# Side-chain requirements for a minibinder against MutT

The binding site on the DNA mismatch repair protein MutT from Lactobacillales posed a problem of mixed chemistry. Its loops and adjoining helices placed nonpolar side chains beside charged groups and exposed backbone, so a binder had to cover greasy surface while satisfying the polar atoms it shielded from water. Variants of a 64-residue minibinder were compared at this site, each against the parent sequence, meaning the best design up to that point. All structures and binding effects described here were predicted computationally, and none was measured in an experiment.

Target sequence: MASKKLRYTNPSAGILILTRKLGGQKQVLLQHRGQTEMLANKWDCISGHVEAQETVRQAMVREVYEELGILIQADDLEFVGLTHLRLDDETTYYNIYLTTDRFVGTPHIMETDKHDDLKWVNLTDLPTMADEIVQNRYEAIQHLGQPPFYSEEGFV

Starting binder sequence: VSRKNKRLYAELQHGGGIIRVYIDEDGIAYVVLSPEVDEKTRRTLSASVGEDPDAKLVEEEDFT

Predicted complex (target, then binder):
Amino acid sequence: MASKKLRYTNPSAGILILTRKLGGQKQVLLQHRGQTEMLANKWDCISGHVEAQETVRQAMVREVYEELGILIQADDLEFVGLTHLRLDDETTYYNIYLTTDRFVGTPHIMETDKHDDLKWVNLTDLPTMADEIVQNRYEAIQHLGQPPFYSEEGFV
Amino acid sequence: VSRKNKRLYAELQHGGGIIRVYIDEDGIAYVVLSPEVDEKTRRTLSASVGEDPDAKLVEEEDFT
């Protein structure tokens, strides 16, 4: 078969919707993308590539520690949905959304050259900043508590 | 005399060693560092855990 030489591949990334409850309010953790990043000056979720020899949940455990200095358990991560995303003509992702409300430690920005702020936002306040949040992150957060979603974005 | 039960919550290999998290019945987390964990990781966890009122940083040899 001529097609056996190379298979088309695209990267997978985990996206974490980290939540907590404080003062009776359910909040989500957002981090602000710096000026030199793609989608600059937008609020985003913690994310990272899935590497060889790990599951997406294991990737999130590693990335959350590396980026925020906090500790989570892979088994606490629940599947929210998957987006097949095209960023441009050459870049396509499977973005796998996960959520948890269990973590240990206090989040800090560990990689200040990529992100310049960190914020807990009440879920009830998110609509007031919808234009400031990476669109597919905002939409995924709105899907919490529902059956997992599948979506395709950027292909039209 | 009662002792608080602690269950393993998470385990991460980092900084040349192992970071284990145990949580007791009251929801207090014990972040336990093996001796091999490097200084950068100890500094990171000292800050992160030290600001968490429901967590404690513990050396493996002191954890019971």
């Amino acid at each position: 078969m001529a097609s056996k030489k190379l298979r088309y591949t695209n990267p997978s990334a985990g996206i974490l919707i980290l939540t907590r409850k404080l003062g009776g309010q359910k909040q989500v953790l957002l981090q602000h993308r710096g000026q030199t990043e793609m989608l600059a000056n937008k609020w985003d979720c913690i994310s990272g590539h899935v590497e060889a020899q790990e599951t997406v949940r294991q990737a999130m455990v590693r990335e959350v520690y590396e980026e925020l200095g906090i500790l989570i358990q892979a088994d606490d991560l629940e599947f929210v949905g998957l987006t097949h995303l095209r960023l441009d003509d050459e870049t396509t992702y499977y973005n796998i959304y996960l959520t948890t409300d269990r973590f240990v430690g206090t989040p800090h920005i560990m990689e200040t050259d990529k992100h310049d702020d960190l914020k807990w936002v009440n879920l009830t306040d998110l609509p007031t900043m919808a234009d400031e949040i990476v669109q597919n992150r905002y939409e995924a957060i709105q899907h919490l508590g529902q059956p997992p979603f599948y979506s395709e974005e950027g292909f039209v | 005399v009662s002792r608080k039960n602690k269950r393993l919550y998470a385990e991460l290999q980092h900084g040349g060693g192992i970071i284990r998290v145990y949580i007791d019945e009251d929801g207090i987390a014990y972040v336990v560092l093996s001796p091999e964990v490097d200084e950068k990781t100890r500094r990171t966890l000292s800050a992160s855990v030290g600001e968490d009122p429901d967590a404690k940083l513990v050396e493996e040899e002191d954890f019971t």

## 1. D52Y

The loop mutation D52Y was expected to give a much weaker binder. In the parent sequence, D52 lay against target G105 and hydrogen-bonded to its backbone, whereas the mutant could not be placed reliably on the target. A bulky ring was probably a poor substitute for a short carboxylate so near the target's main chain.

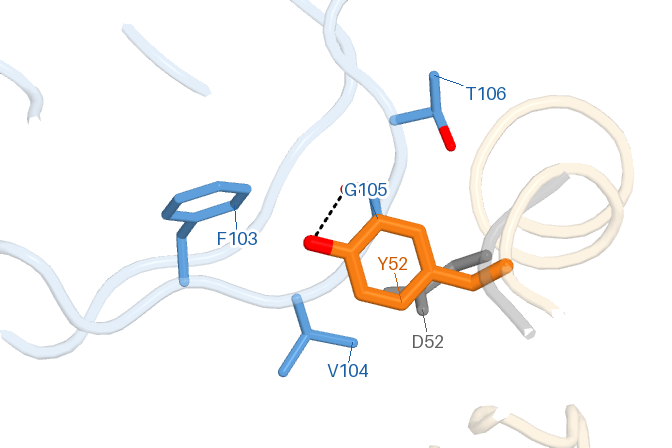
D52Y beside target F103, V104, G105 and T106, with the old side chain in gray, the new one in orange and target residues in blue. Each close-up shows one of several predicted models, with close polar atoms joined by dashes; some don't hold up in repeat predictions, and the text doesn't count them.

## 2. S48N

With S48N in helix 1, a weaker binder was predicted. Serine had hydrogen-bonded to the backbone of target G69 and T106. The asparagine side chain bonded instead to target L68, G69 and H108, and the main-chain bond to T106 survived, but binder T44 lost contact with target Y65. Accommodating the longer side chain may have shifted the helix.

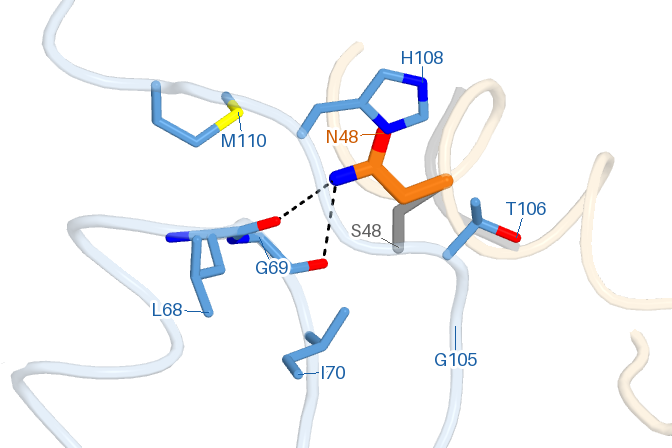
S48N with target L68, G69, T106 and H108.

## 3. H14L

The H14L mutant was expected to be a stronger binder and became the parent sequence. Both residues rested on target Y65 from strand 1, but leucine plausibly offered the aromatic ring a partner that was easier to strip of water. Nearby, binder L12 moved from target Y65 to L71, while binder I19 and V21 ceased to pack against L71.

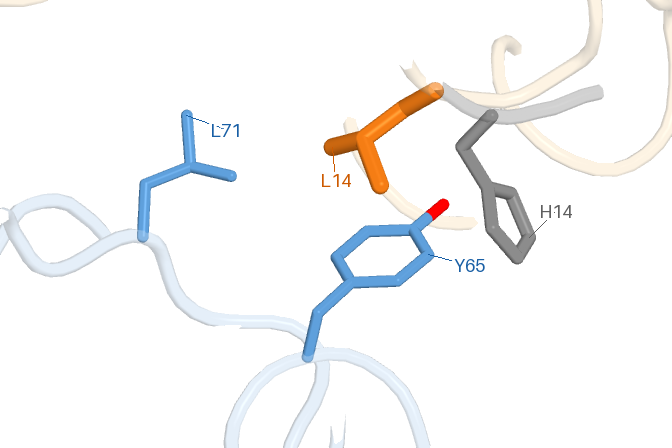
H14L next to target Y65 and L71.

## 4. A10S, S48Q and E51L

Combining A10S, S48Q and E51L produced what was predicted to be a far weaker binder. Previously, A10 in strand 1 had touched target Q73, while S48 and E51 in helix 1 had hydrogen-bonded among target G69, T106 and H108. No dependable complex emerged for the mutant. Crowding at position 48 would agree with S48N, although the three effects could not be separated.

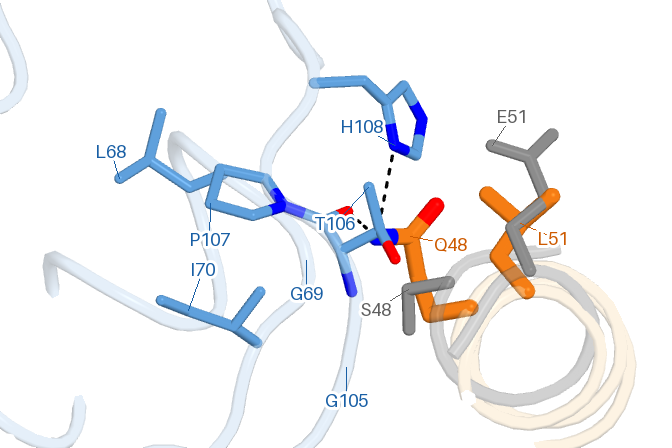
S48Q and E51L near target G69, T106 and H108.

## 5. V31I, L45F and V49L

A much weaker binder was expected from V31I, L45F and V49L together. Binder V31 in strand 3 had met target L71, and in helix 1, L45 had covered target Y65 and L71 while V49 grazed target G105. The mutant's position on the target was uncertain. All three side chains grew, suggesting that the available space was overfilled.

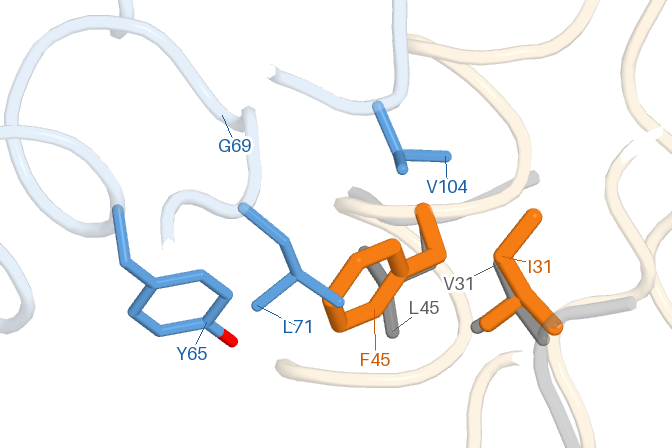
L45F and V31I with target Y65, G69, L71 and V104.

## 6. L45W

On its own, L45W was predicted to make a far weaker binder. Leucine had bridged target Y65 and L71, but with tryptophan no convincing binding arrangement was found. The rigid indole was probably too large for this spot, however well its hydrophobicity suited the neighbours.

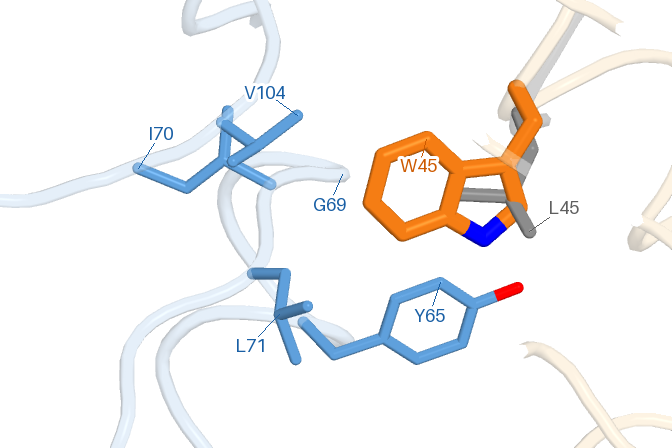
L45W beside target Y65, G69 and L71.

## 7. A10L

A10L, in strand 1, was expected to yield a stronger binder and was carried forward alongside H14L. Alanine had touched only target Q73, whereas leucine also reached target I72. Fuller coverage of this loop apparently outweighed the contacts that binder L12 and V31 lost with target L71.

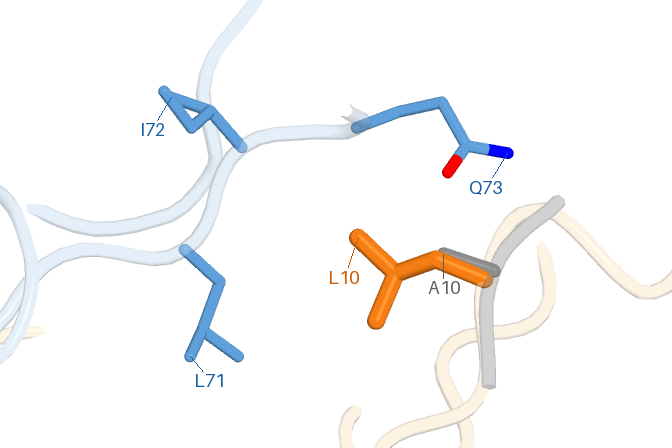
A10L against target L71, I72 and Q73.

## 8. E51A

The E51A mutant was expected to bind about as well as the parent sequence, which was retained. Alanine gave up the hydrogen bond to target H108 but preserved the backbone hydrogen bond and packing with target T106. The glutamate's bond to H108 therefore seemed to add little, perhaps because water competed for both partners.

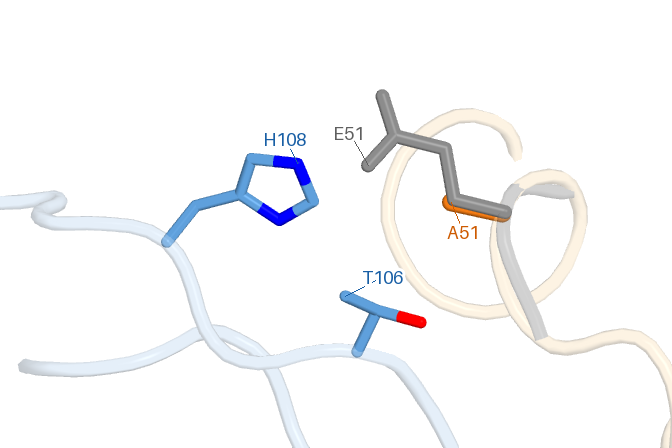
E51A with target T106 and H108.

## 9. Y9W, I23Y and A47H

The mutant carrying Y9W, I23Y and A47H was expected to be a stronger binder, and all three mutations entered the parent sequence. In strand 1, W9 preserved the hydrogen bonds that Y9 had made to target Q73 and D76, and its broader ring extended the packing to target I72, F103 and V104. In helix 1, H47 lay against and hydrogen-bonded to target H108, which alanine had scarcely reached. Position 23 in strand 2 stayed peripheral, near target R102.

Binder L10 lost its contact with target I72, and binder D52 a backbone bond to target T106. The gains at positions 9 and 47 plausibly compensated, but none of the three mutations was tested alone.

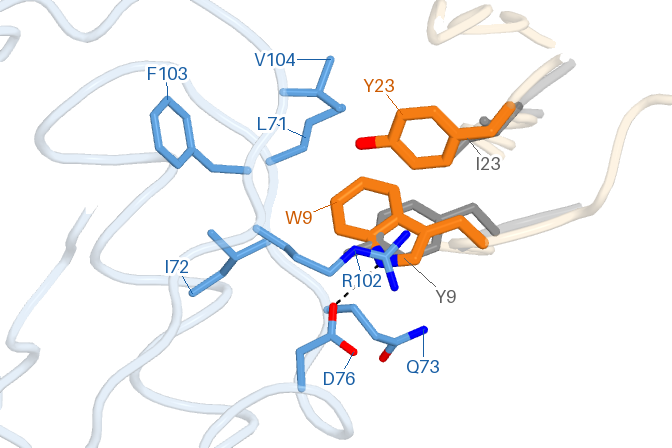
Y9W and I23Y among target I72, Q73, D76, R102, F103 and V104.

## 10. T41W, T44L and D52T

Together, T41W, T44L and D52T were predicted to give a much weaker binder. In helix 1, W41 covered target Y65 and E66 where threonine had only brushed Y65, and L44 kept target M110 while trading Y65 for G69. T52 remained against target G105 but hydrogen-bonded to T106 instead. These contacts did not readily explain so large a decline, though losing the aspartate's bond to G105 may have contributed.

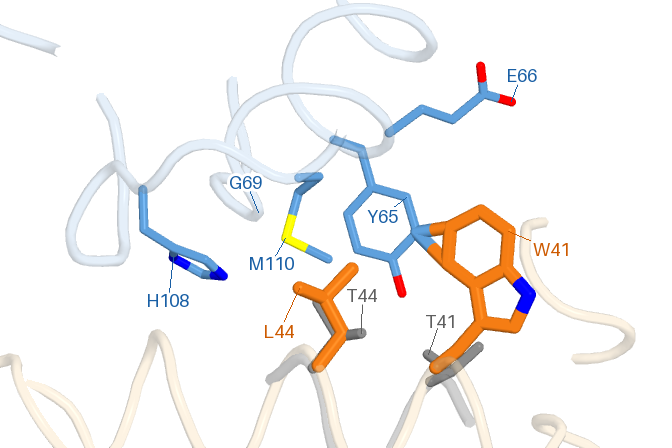
T44L and T41W near target Y65, E66, G69 and M110.

## 11. L14Y, Y23N and D52G

The prediction for L14Y, Y23N and D52G was a far weaker binder. Y14 still rested on target Y65, but N23 and G52 made no lasting contact with the target, and binder E51 lost its hydrogen bonds to target T106 and H108. Glycine may have loosened the loop that D52 had tied to target G105, although the other mutations could also have been costly.

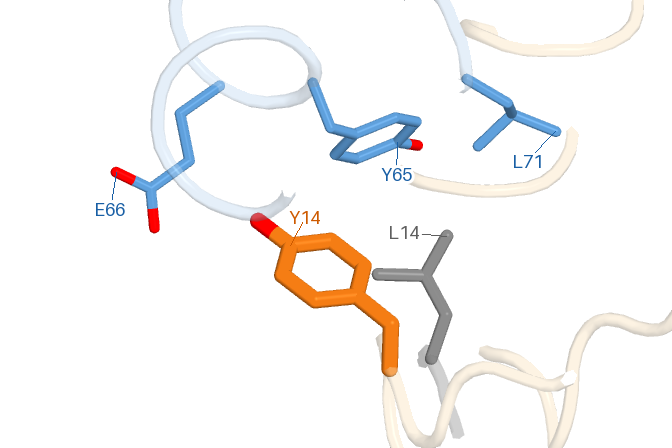
L14Y beside target Y65, E66 and L71.

## 12. E51N

E51N left the expected binding essentially unchanged and was not adopted. Like alanine, asparagine maintained the packing and backbone hydrogen bond with target T106 without bonding to target H108. This again suggested that the carboxylate was dispensable.

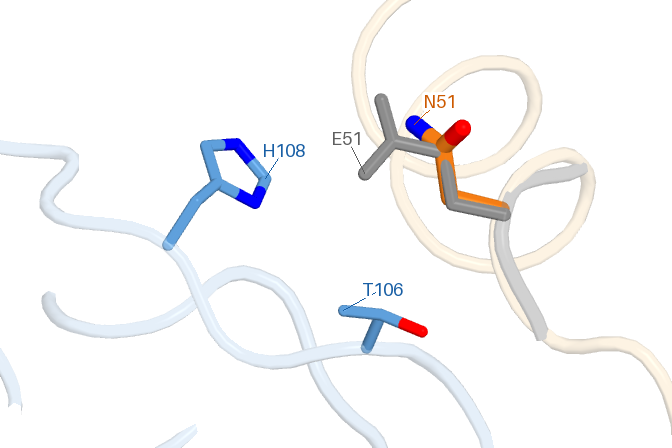
E51N next to target T106 and H108.

## 13. Y23Q, S48P and E51K

With Y23Q, S48P and E51K, the mutant was expected to be a much weaker binder. Q23 gained a hydrogen bond to target R102, but P48 lost serine's bond to the backbone of target G69, and K51 kept only its backbone bond to target T106. Proline lacks a hydroxyl and tends to distort helices, making it a plausible but unisolated cause.

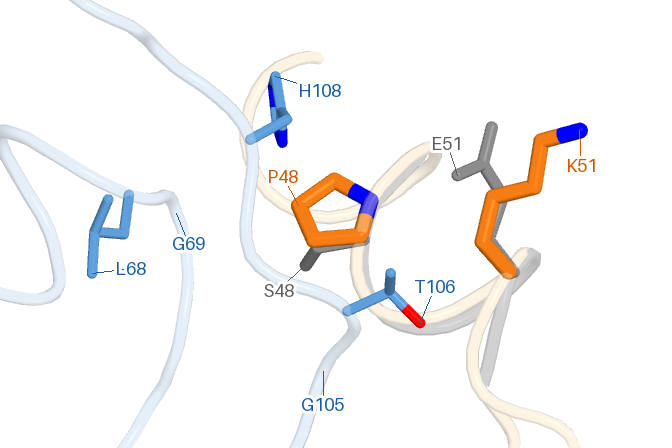
S48P and E51K with target G69, T106 and H108.

## 14. L45I, E51W and A55V

A weaker binder was predicted for L45I, E51W and A55V. I45 retained leucine's contacts with target Y65 and L71, and V55 in strand 4 settled against target V104 as binder A29 left it. However, W51 no longer engaged the target, and binder D52 lost both its packing and its hydrogen bond with target G105. Release of this segment probably cost more than the new contacts returned.

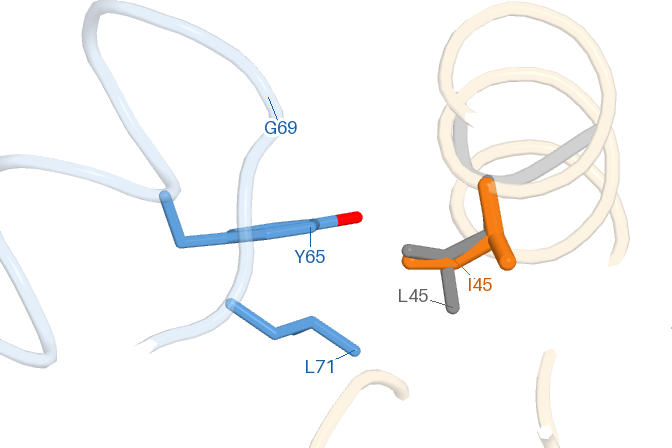
L45I against target Y65, G69 and L71.

## 15. I19V

The I19V mutant was expected to be neither a stronger nor a weaker binder, so I19 stayed. Both side chains only skimmed target L71 from strand 2, and removing one carbon presumably changed little at the interface.

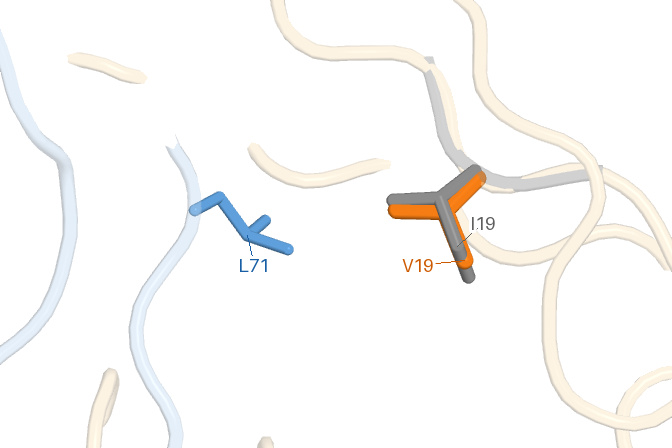
I19V near target L71.

## 16. L12R

L12R gave a binder of similar predicted strength, and the parent sequence was kept. Arginine lay against target V61 from strand 1, as leucine had. Its aliphatic stem may have supplied that contact while the charged tip remained in water.

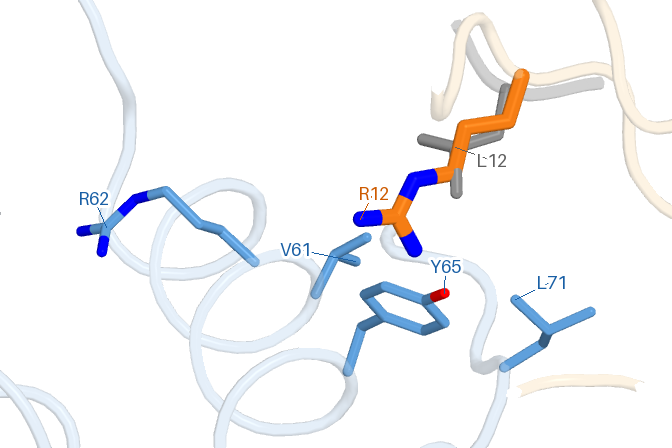
L12R with target V61, R62, Y65 and L71.

## What the predictions favored

The best design combined Y9W, A10L, H14L, I23Y and A47H. It was expected to be a far stronger binder than the starting sequence, and its interface was modelled with confidence.

Final binder sequence: VSRKNKRLWLELQLGGGIIRVYYDEDGIAYVVLSPEVDEKTRRTLSHSVGEDPDAKLVEEEDFT

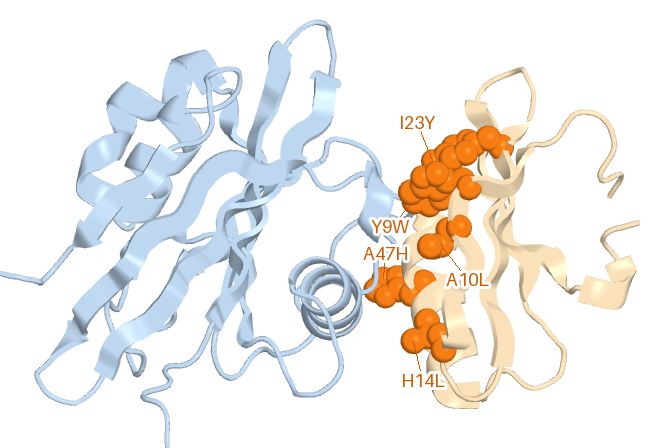
The whole final complex, with the target in pale blue, the binder in pale orange and the side chains that differ from the start as orange spheres.

The predictions favored nonpolar coverage along binder strand 1, with leucine at position 10 against target L71 and Q73 and leucine at 14 against target Y65, each supported by a single mutation. A broad aromatic at 9, spanning two target loops and bonding to D76, and a histidine at 47 facing target H108 were favored as part of a combination.

Helix 1 and the following loop appeared to need a closer fit. The preferred binder residues were leucine at 45 over target Y65 and L71, a small serine at 48 bonding to the backbone of target G69, and aspartate at 52 bonding to that of target G105. Binder T44 and A29 added packing, though neither was varied alone, while positions 12, 19 and 51 tolerated the single substitutions tried.

The changes to avoid, on these predictions, were aromatic bulk at 45, larger residues or proline at 48, and replacement of D52. Every mutant altered at one of those positions was expected to be a weaker binder, even when it made new contacts.